# Reshaping a nanobody against the streptococcal protein SGO_1052

A tyrosine in the N-terminal loop of SGO_1052, a UPF0223 protein from Streptococcus gordonii, offers a binder both an aromatic ring to lean on and a backbone to pair with. The rest of the site mixes leucines with polar and acidic side chains, many of them on helices. Our binder is a 117-residue nanobody.

Target sequence: MNKNYSYPLDLSWSTEELASVLSFLNDVEKAYESKVSAQQLLGSYAVFKEVVPSKAEEKRIGREFESVSGYSLYRAVQAAKNTEKGMISLGK

Starting nanobody: QLQLVESGGGLVQAGGSMRLSCAASGSLDGYLFGWHRQAPGKQRELVAAIFNGYTVYDDSVKGRFTISRDNTKNTVYLQMNSLKVEDTAVYYCARRSVRRRNAREYWGQGTQVTVSS

A model of the two together, with the target as the first chain:
Amino acid sequence: MNKNYSYPLDLSWSTEELASVLSFLNDVEKAYESKVSAQQLLGSYAVFKEVVPSKAEEKRIGREFESVSGYSLYRAVQAAKNTEKGMISLGK
Amino acid sequence: QLQLVESGGGLVQAGGSMRLSCAASGSLDGYLFGWHRQAPGKQRELVAAIFNGYTVYDDSVKGRFTISRDNTKNTVYLQMNSLKVEDTAVYYCARRSVRRRNAREYWGQGTQVTVSS
Repeated sequence: MNKNYSYPLDLSWSTEELASVLSFLNDVEKAYESKVSAQQLLGSYAVFKEVVPSKAEEKRIGREFESVSGYSLYRAVQAAKNTEKGMISLGK
Repeated sequence: QLQLVESGGGLVQAGGSMRLSCAASGSLDGYLFGWHRQAPGKQRELVAAIFNGYTVYDDSVKGRFTISRDNTKNTVYLQMNSLKVEDTAVYYCARRSVRRRNAREYWGQGTQVTVSS
């Protein structure tokens, strides 16, 4: 399931911040490619928002991620919010 | 455990190439690996990182350095091309989990890269 992408990552981030962003992107991939708990995805999203508090930057990252992966950050977060408890699976 | 072993450093002329290796004692999956460098009197800086298929580069090395990995050998590589004197540094491999908890960062011992003019 590994794919080689160049994602819109920012090296002005510390390695801890970079790991936080990657953790969220990885959870979104799981939501589409298999399943992920709603709580896990919302938790990694919260940490991602600490690194990327700007809505404009979040949307920019989301557009670039979707263009390379086909996966929507927005849809994954909304699905997790609507599920509250349990697993989300968005399929392809 | 917990072992990262860097190798491949040495002396090279400006414009030359060199490949560094970071052998891990366990699986690469689920971990962010970074190559950092520290020149004398400077702070350590991240130059490239890889997580699964995702890569990122500092602007100063973009287009010249390539980070990659080989899961069958549990090894992360840094291919360095078009080397400049300012690339001279001790290069460190580091690993951390991308899980949400407070992940410990593990470091290798470092390998010296010296670029002569």

Numbering is sequential along each chain and follows no antibody scheme. Initially, the binder's CDR2 meets that tyrosine, target Tyr5, along with target Leu9, Leu11 and Leu22, while CDR3 lies along target Thr15 to Ser23.

All structures and outcomes here are computed, so a model's verdict, not an experiment, settles each comparison. Each candidate is compared with the parent sequence, the best design so far, and only an improvement is carried forward.

## G53H, T55L and V56L

With G53H, T55L and V56L on the binder, predicted affinity increases greatly over the starting sequence. In CDR2, His53 keeps glycine's backbone hydrogen bond to target Tyr5, packs against target Asn4 and Tyr5, and bonds to target Glu29. Where Thr55 only grazed the loop, Leu55 rests on target Asn4 and Tyr5 and pairs its backbone with Tyr5 and Tyr7. Binder Leu56, like valine, meets target Leu9 and Leu11.

Larger side chains plausibly secure a strand-like pairing with the loop, though none can be credited alone. All three enter the parent sequence.

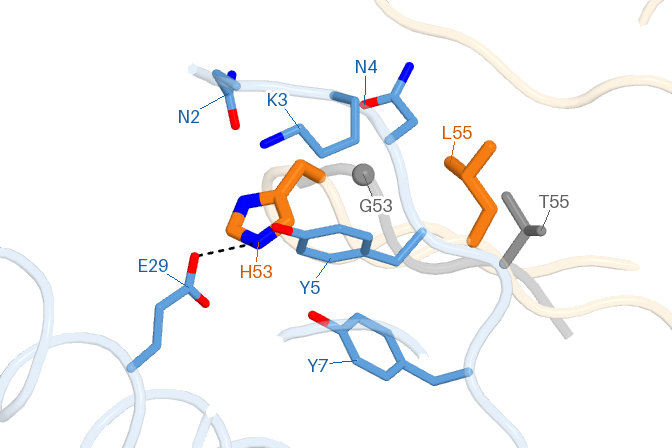
G53H and T55L near target Asn4, Tyr5, Tyr7 and Glu29, with old side chains gray, new ones orange and target residues blue. The close-ups each come from a single predicted structure, whose polar contacts are dashed; the text follows the consensus of the predictions, so the two can differ.

## N52R, Y54M and R99D

The binder with N52R, Y54M and R99D is predicted to roughly match the parent sequence. Arg52 adds salt bridges to target Glu29 and Glu33. Met54 stays against target Leu22 and Leu25 but lacks tyrosine's bond to Glu29, and in CDR3, Asp99 gives up arginine's links to target Ser23 and Asp27. Gains and losses may cancel.

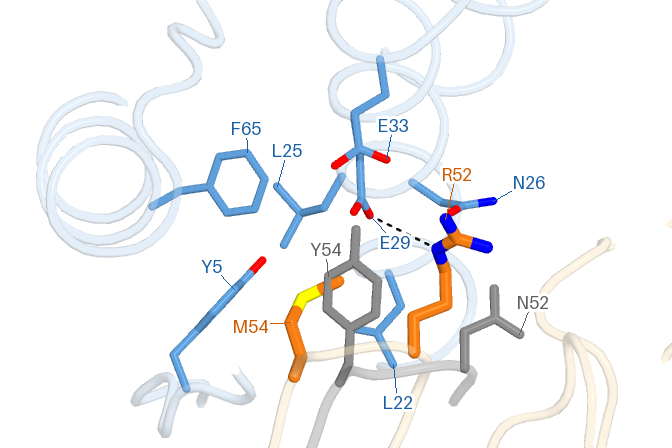
Y54M and N52R with target Leu22, Leu25, Glu29 and Glu33.

## F51T, Y57V, R101N and N102Y

Under F51T, Y57V, R101N and N102Y, modelled affinity moves sharply downward. In the parent sequence, Phe51 covers target Leu22 and Asn26, and Arg101 forms a salt bridge with target Glu50. Removing the ring and the charge could be costly, but this candidate cannot be placed reliably, so its contacts offer no explanation.

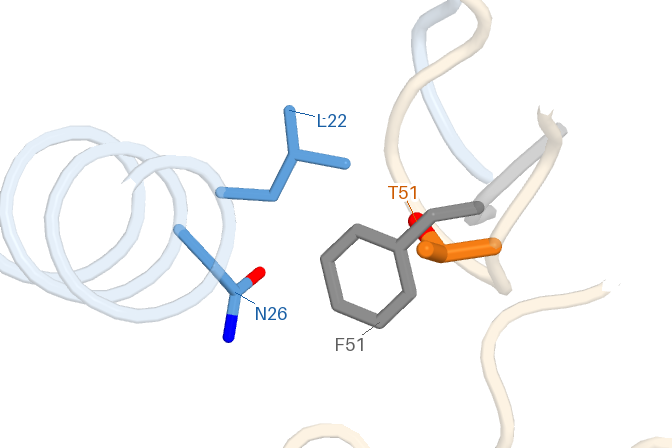
F51T with target Leu22 and Asn26.

## N52K, Y54M and R99D

N52K, Y54M and R99D leave predicted binding about flat against the parent sequence. Lys52 bonds to target Asn26 and pairs with Glu29, while binder residues 53 and 54 lose their bonds to that glutamate and Asp99 disengages. The new charge seems merely to replace other polar contacts.

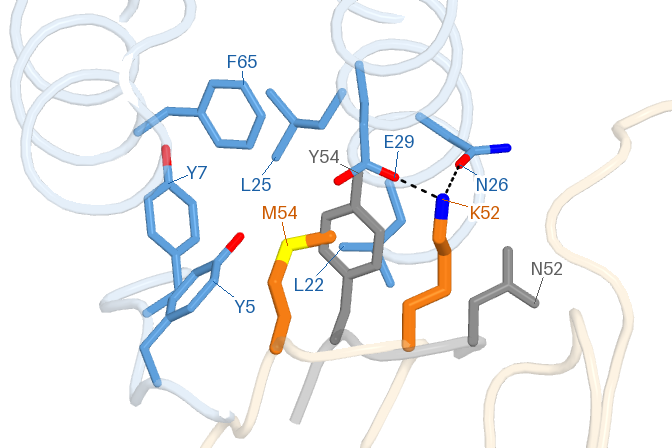
Y54M and N52K with target Tyr5, Tyr7, Asn26 and Glu29.

## D29S, N52R, R99D and R100D

With D29S, N52R, R99D and R100D, computed affinity is about level with the parent sequence. Arg52 again bridges to target Glu29, while Asp99 keeps a bond to target Ser23 but loses the bridge to Asp27. Binder positions 29 and 100 have little contact before or after, which may explain their tolerance.

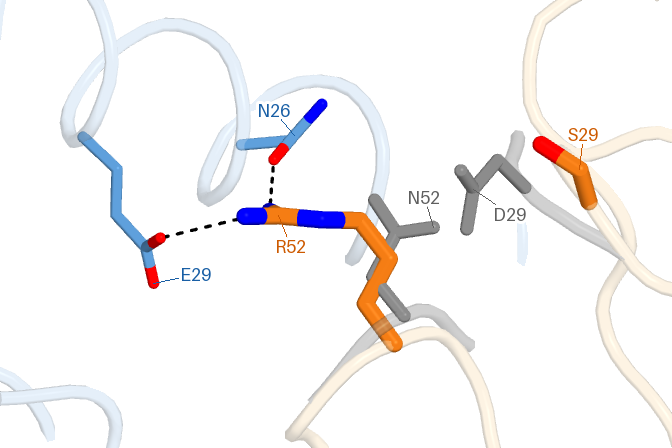
N52R and D29S, shown with target Asn26 and Glu29.

## H53D, L55T, R99E and E105L

The binder with H53D, L55T, R99E and E105L is predicted to fall far short of the parent sequence. Asp53 loses the bond to target Glu29, which may repel it. Thr55 finds hydrogen bonds to target Ser6 but loses leucine's packing and the pairing with target Tyr7. In CDR3, Glu99 switches to target Lys30, and Leu105 touches target Thr15 without the former hydrogen bond. The new polar contacts apparently cannot compensate.

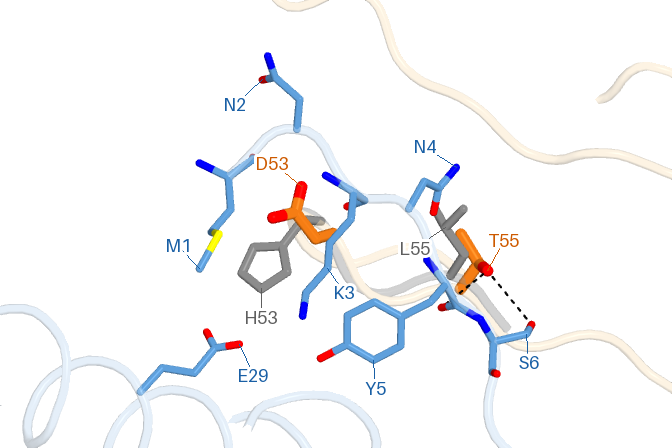
H53D and L55T with target Lys3, Tyr5, Ser6 and Glu29.

## H53D, Y54R, L56V and V98I

Under H53D, Y54R, L56V and V98I, expected affinity moves downward. Arg54 gains salt bridges to target Glu29 and Glu33 but abandons Leu22 and Leu25, and Asp53 loses its backbone bond to target Tyr5. Binder Val56 and Ile98 retain nonpolar contacts. Exchanging hydrophobic packing for charge pairs looks like a poor trade here.

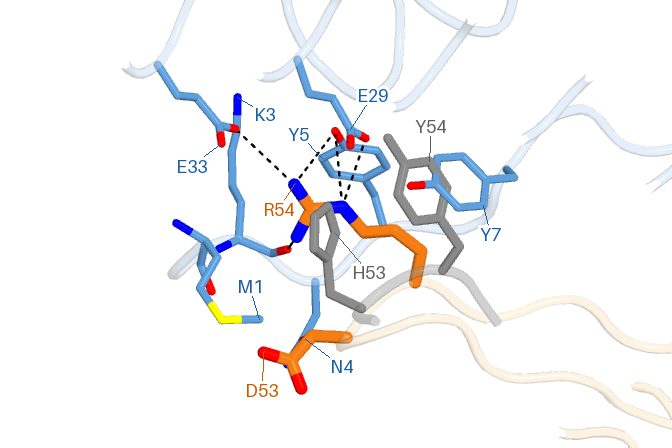
Y54R and H53D with target Tyr5, Tyr7, Glu29 and Glu33.

## D29S, Y54M, R99D and N102G

D29S, Y54M, R99D and N102G bring predicted binding up against the parent sequence. Flexible Met54 gives up the bond to target Glu29 but spans target Tyr5, Tyr7, Leu22 and Leu25, linking loop and helix. Gly102 preserves a backbone bond to target Glu16, Asp99 only brushes target Ser23, and binder Ser29 makes no lasting contact.

Y54M and R99D also appeared together in ties, so the gain may depend on context, such as having Gly102 or retaining binder Asn52, which now bonds to target Asn26. All four substitutions are carried forward.

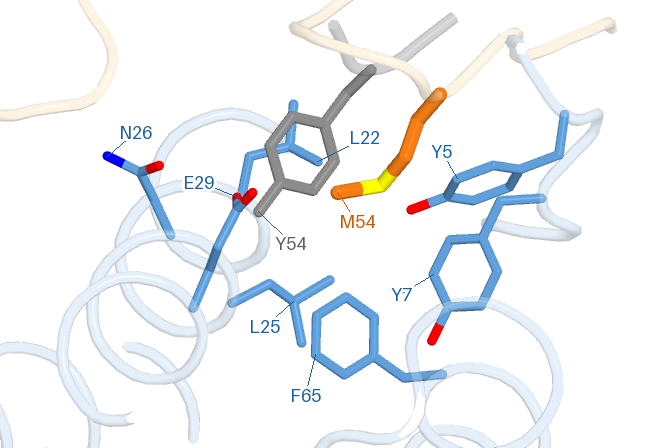
Y54M with target Tyr5, Tyr7, Leu22 and Leu25.

## L55Q, R96V and G102K

With L55Q, R96V and G102K, predicted affinity decreases greatly relative to the new parent sequence. Polar Gln55 only skims the target loop, losing leucine's packing and backbone pairing. In CDR3, Val96 loses the salt bridge to target Glu16, and Lys102 loses the backbone bond to it. Both regions seem to loosen at once.

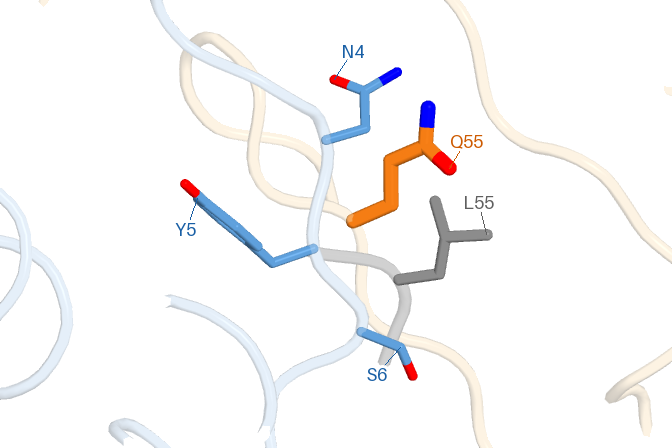
L55Q with target Asn4, Tyr5 and Ser6.

## N52R, L55T, S97D and D99S

The binder with N52R, L55T, S97D and D99S is predicted to underperform the parent sequence by a wide margin. Thr55 keeps the backbone pairing but no longer packs against target Tyr5, and binder Leu56 slips off target Tyr7 and Leu9. Arg52's bridges to target Glu29 and Glu33 bring no rescue. Binder positions 97 and 99 had little contact to lose, so lost packing is the likelier cause.

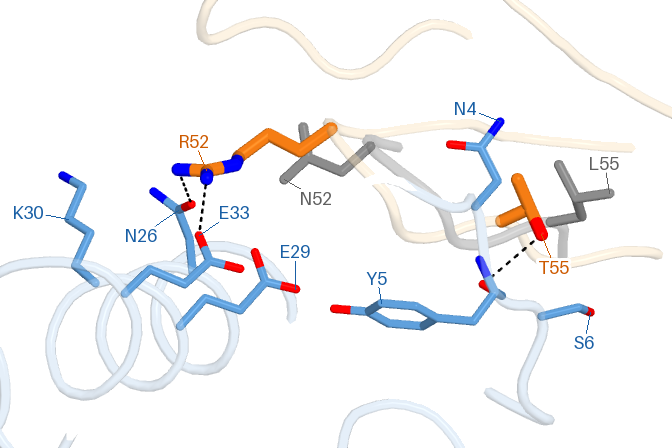
L55T and N52R with target Asn4, Tyr5, Glu29 and Glu33.

## L55I, L56V and E105D

Under L55I, L56V and E105D, computed affinity drops steeply. These look conservative, yet Ile55 loses packing against target Tyr5, Val56 no longer reaches target Tyr7 or Leu18, and Asp105 pulls back from target Thr15. Isoleucine and valine branch closer to the backbone than leucine, suggesting that shape matters alongside hydrophobicity.

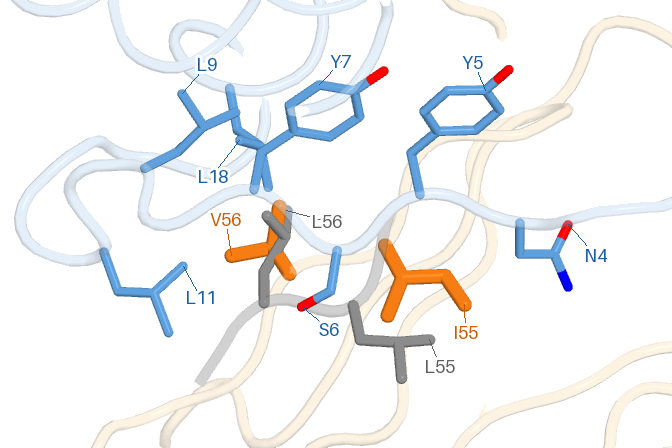
L56V and L55I with target Tyr5, Tyr7, Leu9, Leu11 and Leu18.

## F33V, N52G and R104P

F33V, N52G and R104P nudge predicted binding slightly above the parent sequence. Gly52 gives up asparagine's bond to target Asn26, while positions 33 in CDR1 and 104 in CDR3 have no stable contact either way. The contacts do not explain this small gain. All three substitutions are kept.

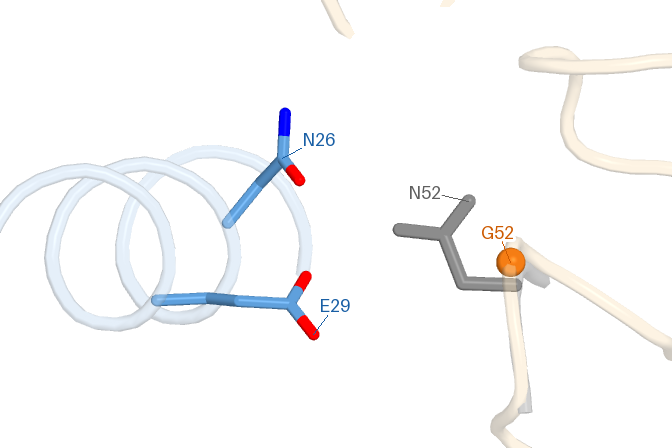
N52G with target Asn26 and Glu29.

## F51Q, S97W and R101H

With F51Q, S97W and R101H, modelled affinity decreases slightly relative to the updated parent sequence. Gln51 still meets target Leu22 and now bonds to Asn26, perhaps replacing much of the ring's contribution. His101 trades target Val47 and Glu50 for a bond to Glu16, and binder Trp97 finds no steady partner.

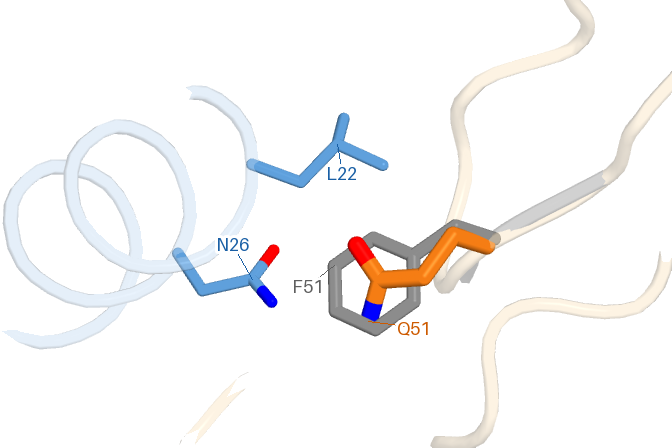
F51Q with target Leu22 and Asn26.

## L55T, L56V and S97P

The binder with L55T, L56V and S97P is expected to bind far more weakly than the parent sequence. Thr55 retains its backbone bonds without packing against target Tyr5, and Val56 loses target Tyr7 and Leu18. Pro97, like serine, hardly reaches target Ala19, which points toward the CDR2 substitutions.

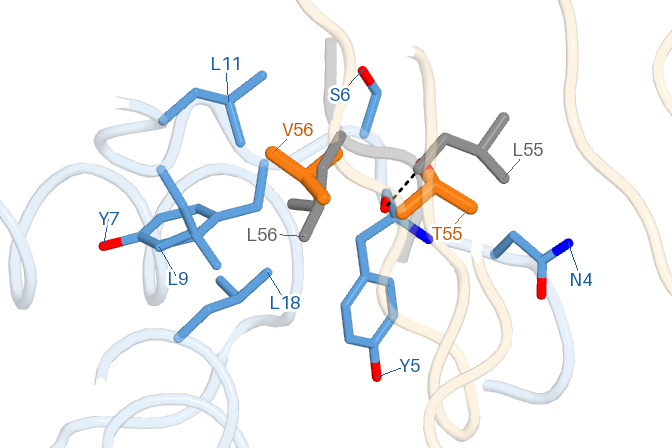
L55T and L56V with target Tyr5, Tyr7, Leu9 and Leu18.

## H53D, L55T, L56V and G102S

Under H53D, L55T, L56V and G102S, predicted affinity moves far downward. Binder positions 53 and 55 lose their backbone pairing with the loop, Val56 holds only target Leu11, and Ser102 loses the bond to target Glu16. Changing these CDR2 neighbors together appears to unfasten the loop.

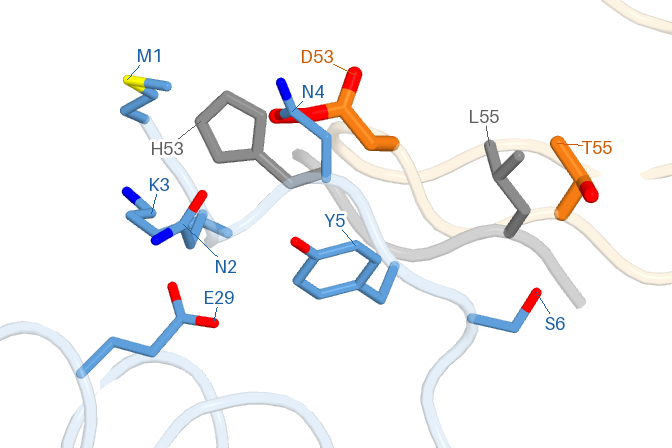
H53D and L55T with target Asn2, Asn4 and Tyr5.

## M54I, L55S, L56M and G102F

M54I, L55S, L56M and G102F send computed binding down against the parent sequence. Ile54 keeps the target tyrosines but loses target Leu22, Leu25 and Phe65, and Ser55 retains only backbone bonds. Phe102 packs against target Glu16 instead of bonding to it, and binder Arg96 loses its salt bridge there. The long Met56 reaches target Leu9, Leu11, Leu18 and Leu22, possibly softening the loss.

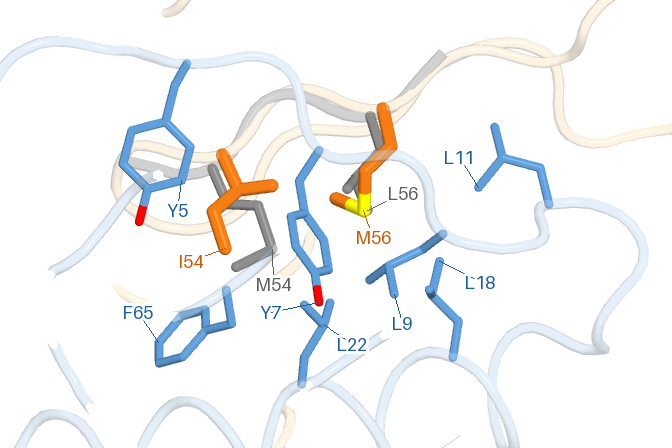
L56M and M54I with target Tyr7, Leu18, Leu22 and Phe65.

## S29D, L55T and L56V

With S29D, L55T and L56V, predicted affinity decreases greatly relative to the parent sequence. Thr55 again loses packing against target Tyr5, and Val56 loses target Tyr7 and Leu18. Binder position 29 has no steady contact in either form, so this is strong evidence that the leucine pair matters.

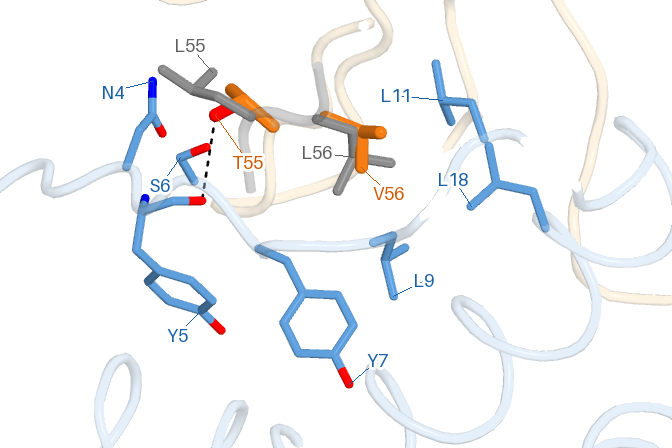
L55T and L56V with target Tyr5, Tyr7, Leu11 and Leu18.

## The resulting design

The best design overall is the candidate that adds F33V, N52G and R104P to the inherited D29S, G53H, Y54M, T55L, V56L, R99D and N102G. Its predicted binding is far better than the starting nanobody's, and its interface is modelled with moderate confidence.

Final nanobody: QLQLVESGGGLVQAGGSMRLSCAASGSLSGYLVGWHRQAPGKQRELVAAIFGHMLLYDDSVKGRFTISRDNTKNTVYLQMNSLKVEDTAVYYCARRSVDRRGAPEYWGQGTQVTVSS

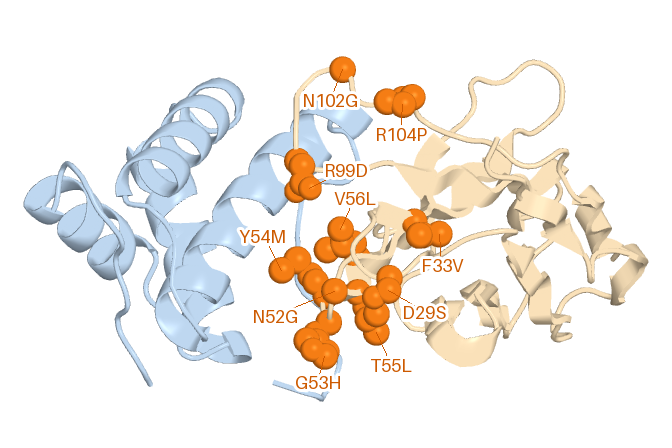
The final complex, with the target pale blue, the binder pale orange and side chains that differ from the start as orange spheres.

## What this target wants from a binder

The predictions favor a CDR2 that pairs its backbone with target Tyr5 and Tyr7 and surrounds that pairing with well-fitted side chains. They prefer histidine at binder position 53, flexible methionine at 54 to reach the target's helical leucines and Phe65, leucine at 55 against target Tyr5, and leucine at 56 across target Tyr7, Leu9, Leu11 and Leu18.

Around this core, the favored design keeps binder Leu32, Phe51 and Val98 against target Leu22, and framework Leu46 against target Leu11. In CDR3, Arg96 and the Gly102 backbone hold target Glu16, while Arg101 pairs with target Glu50.

The predictions discourage polar or beta-branched residues at binder position 55, valine at 56 and aspartate at 53, and show no net gain from candidates adding salt bridges at 52 or 54. Because substitutions always come in groups, these preferences are inferences, best supported for the leucines at 55 and 56.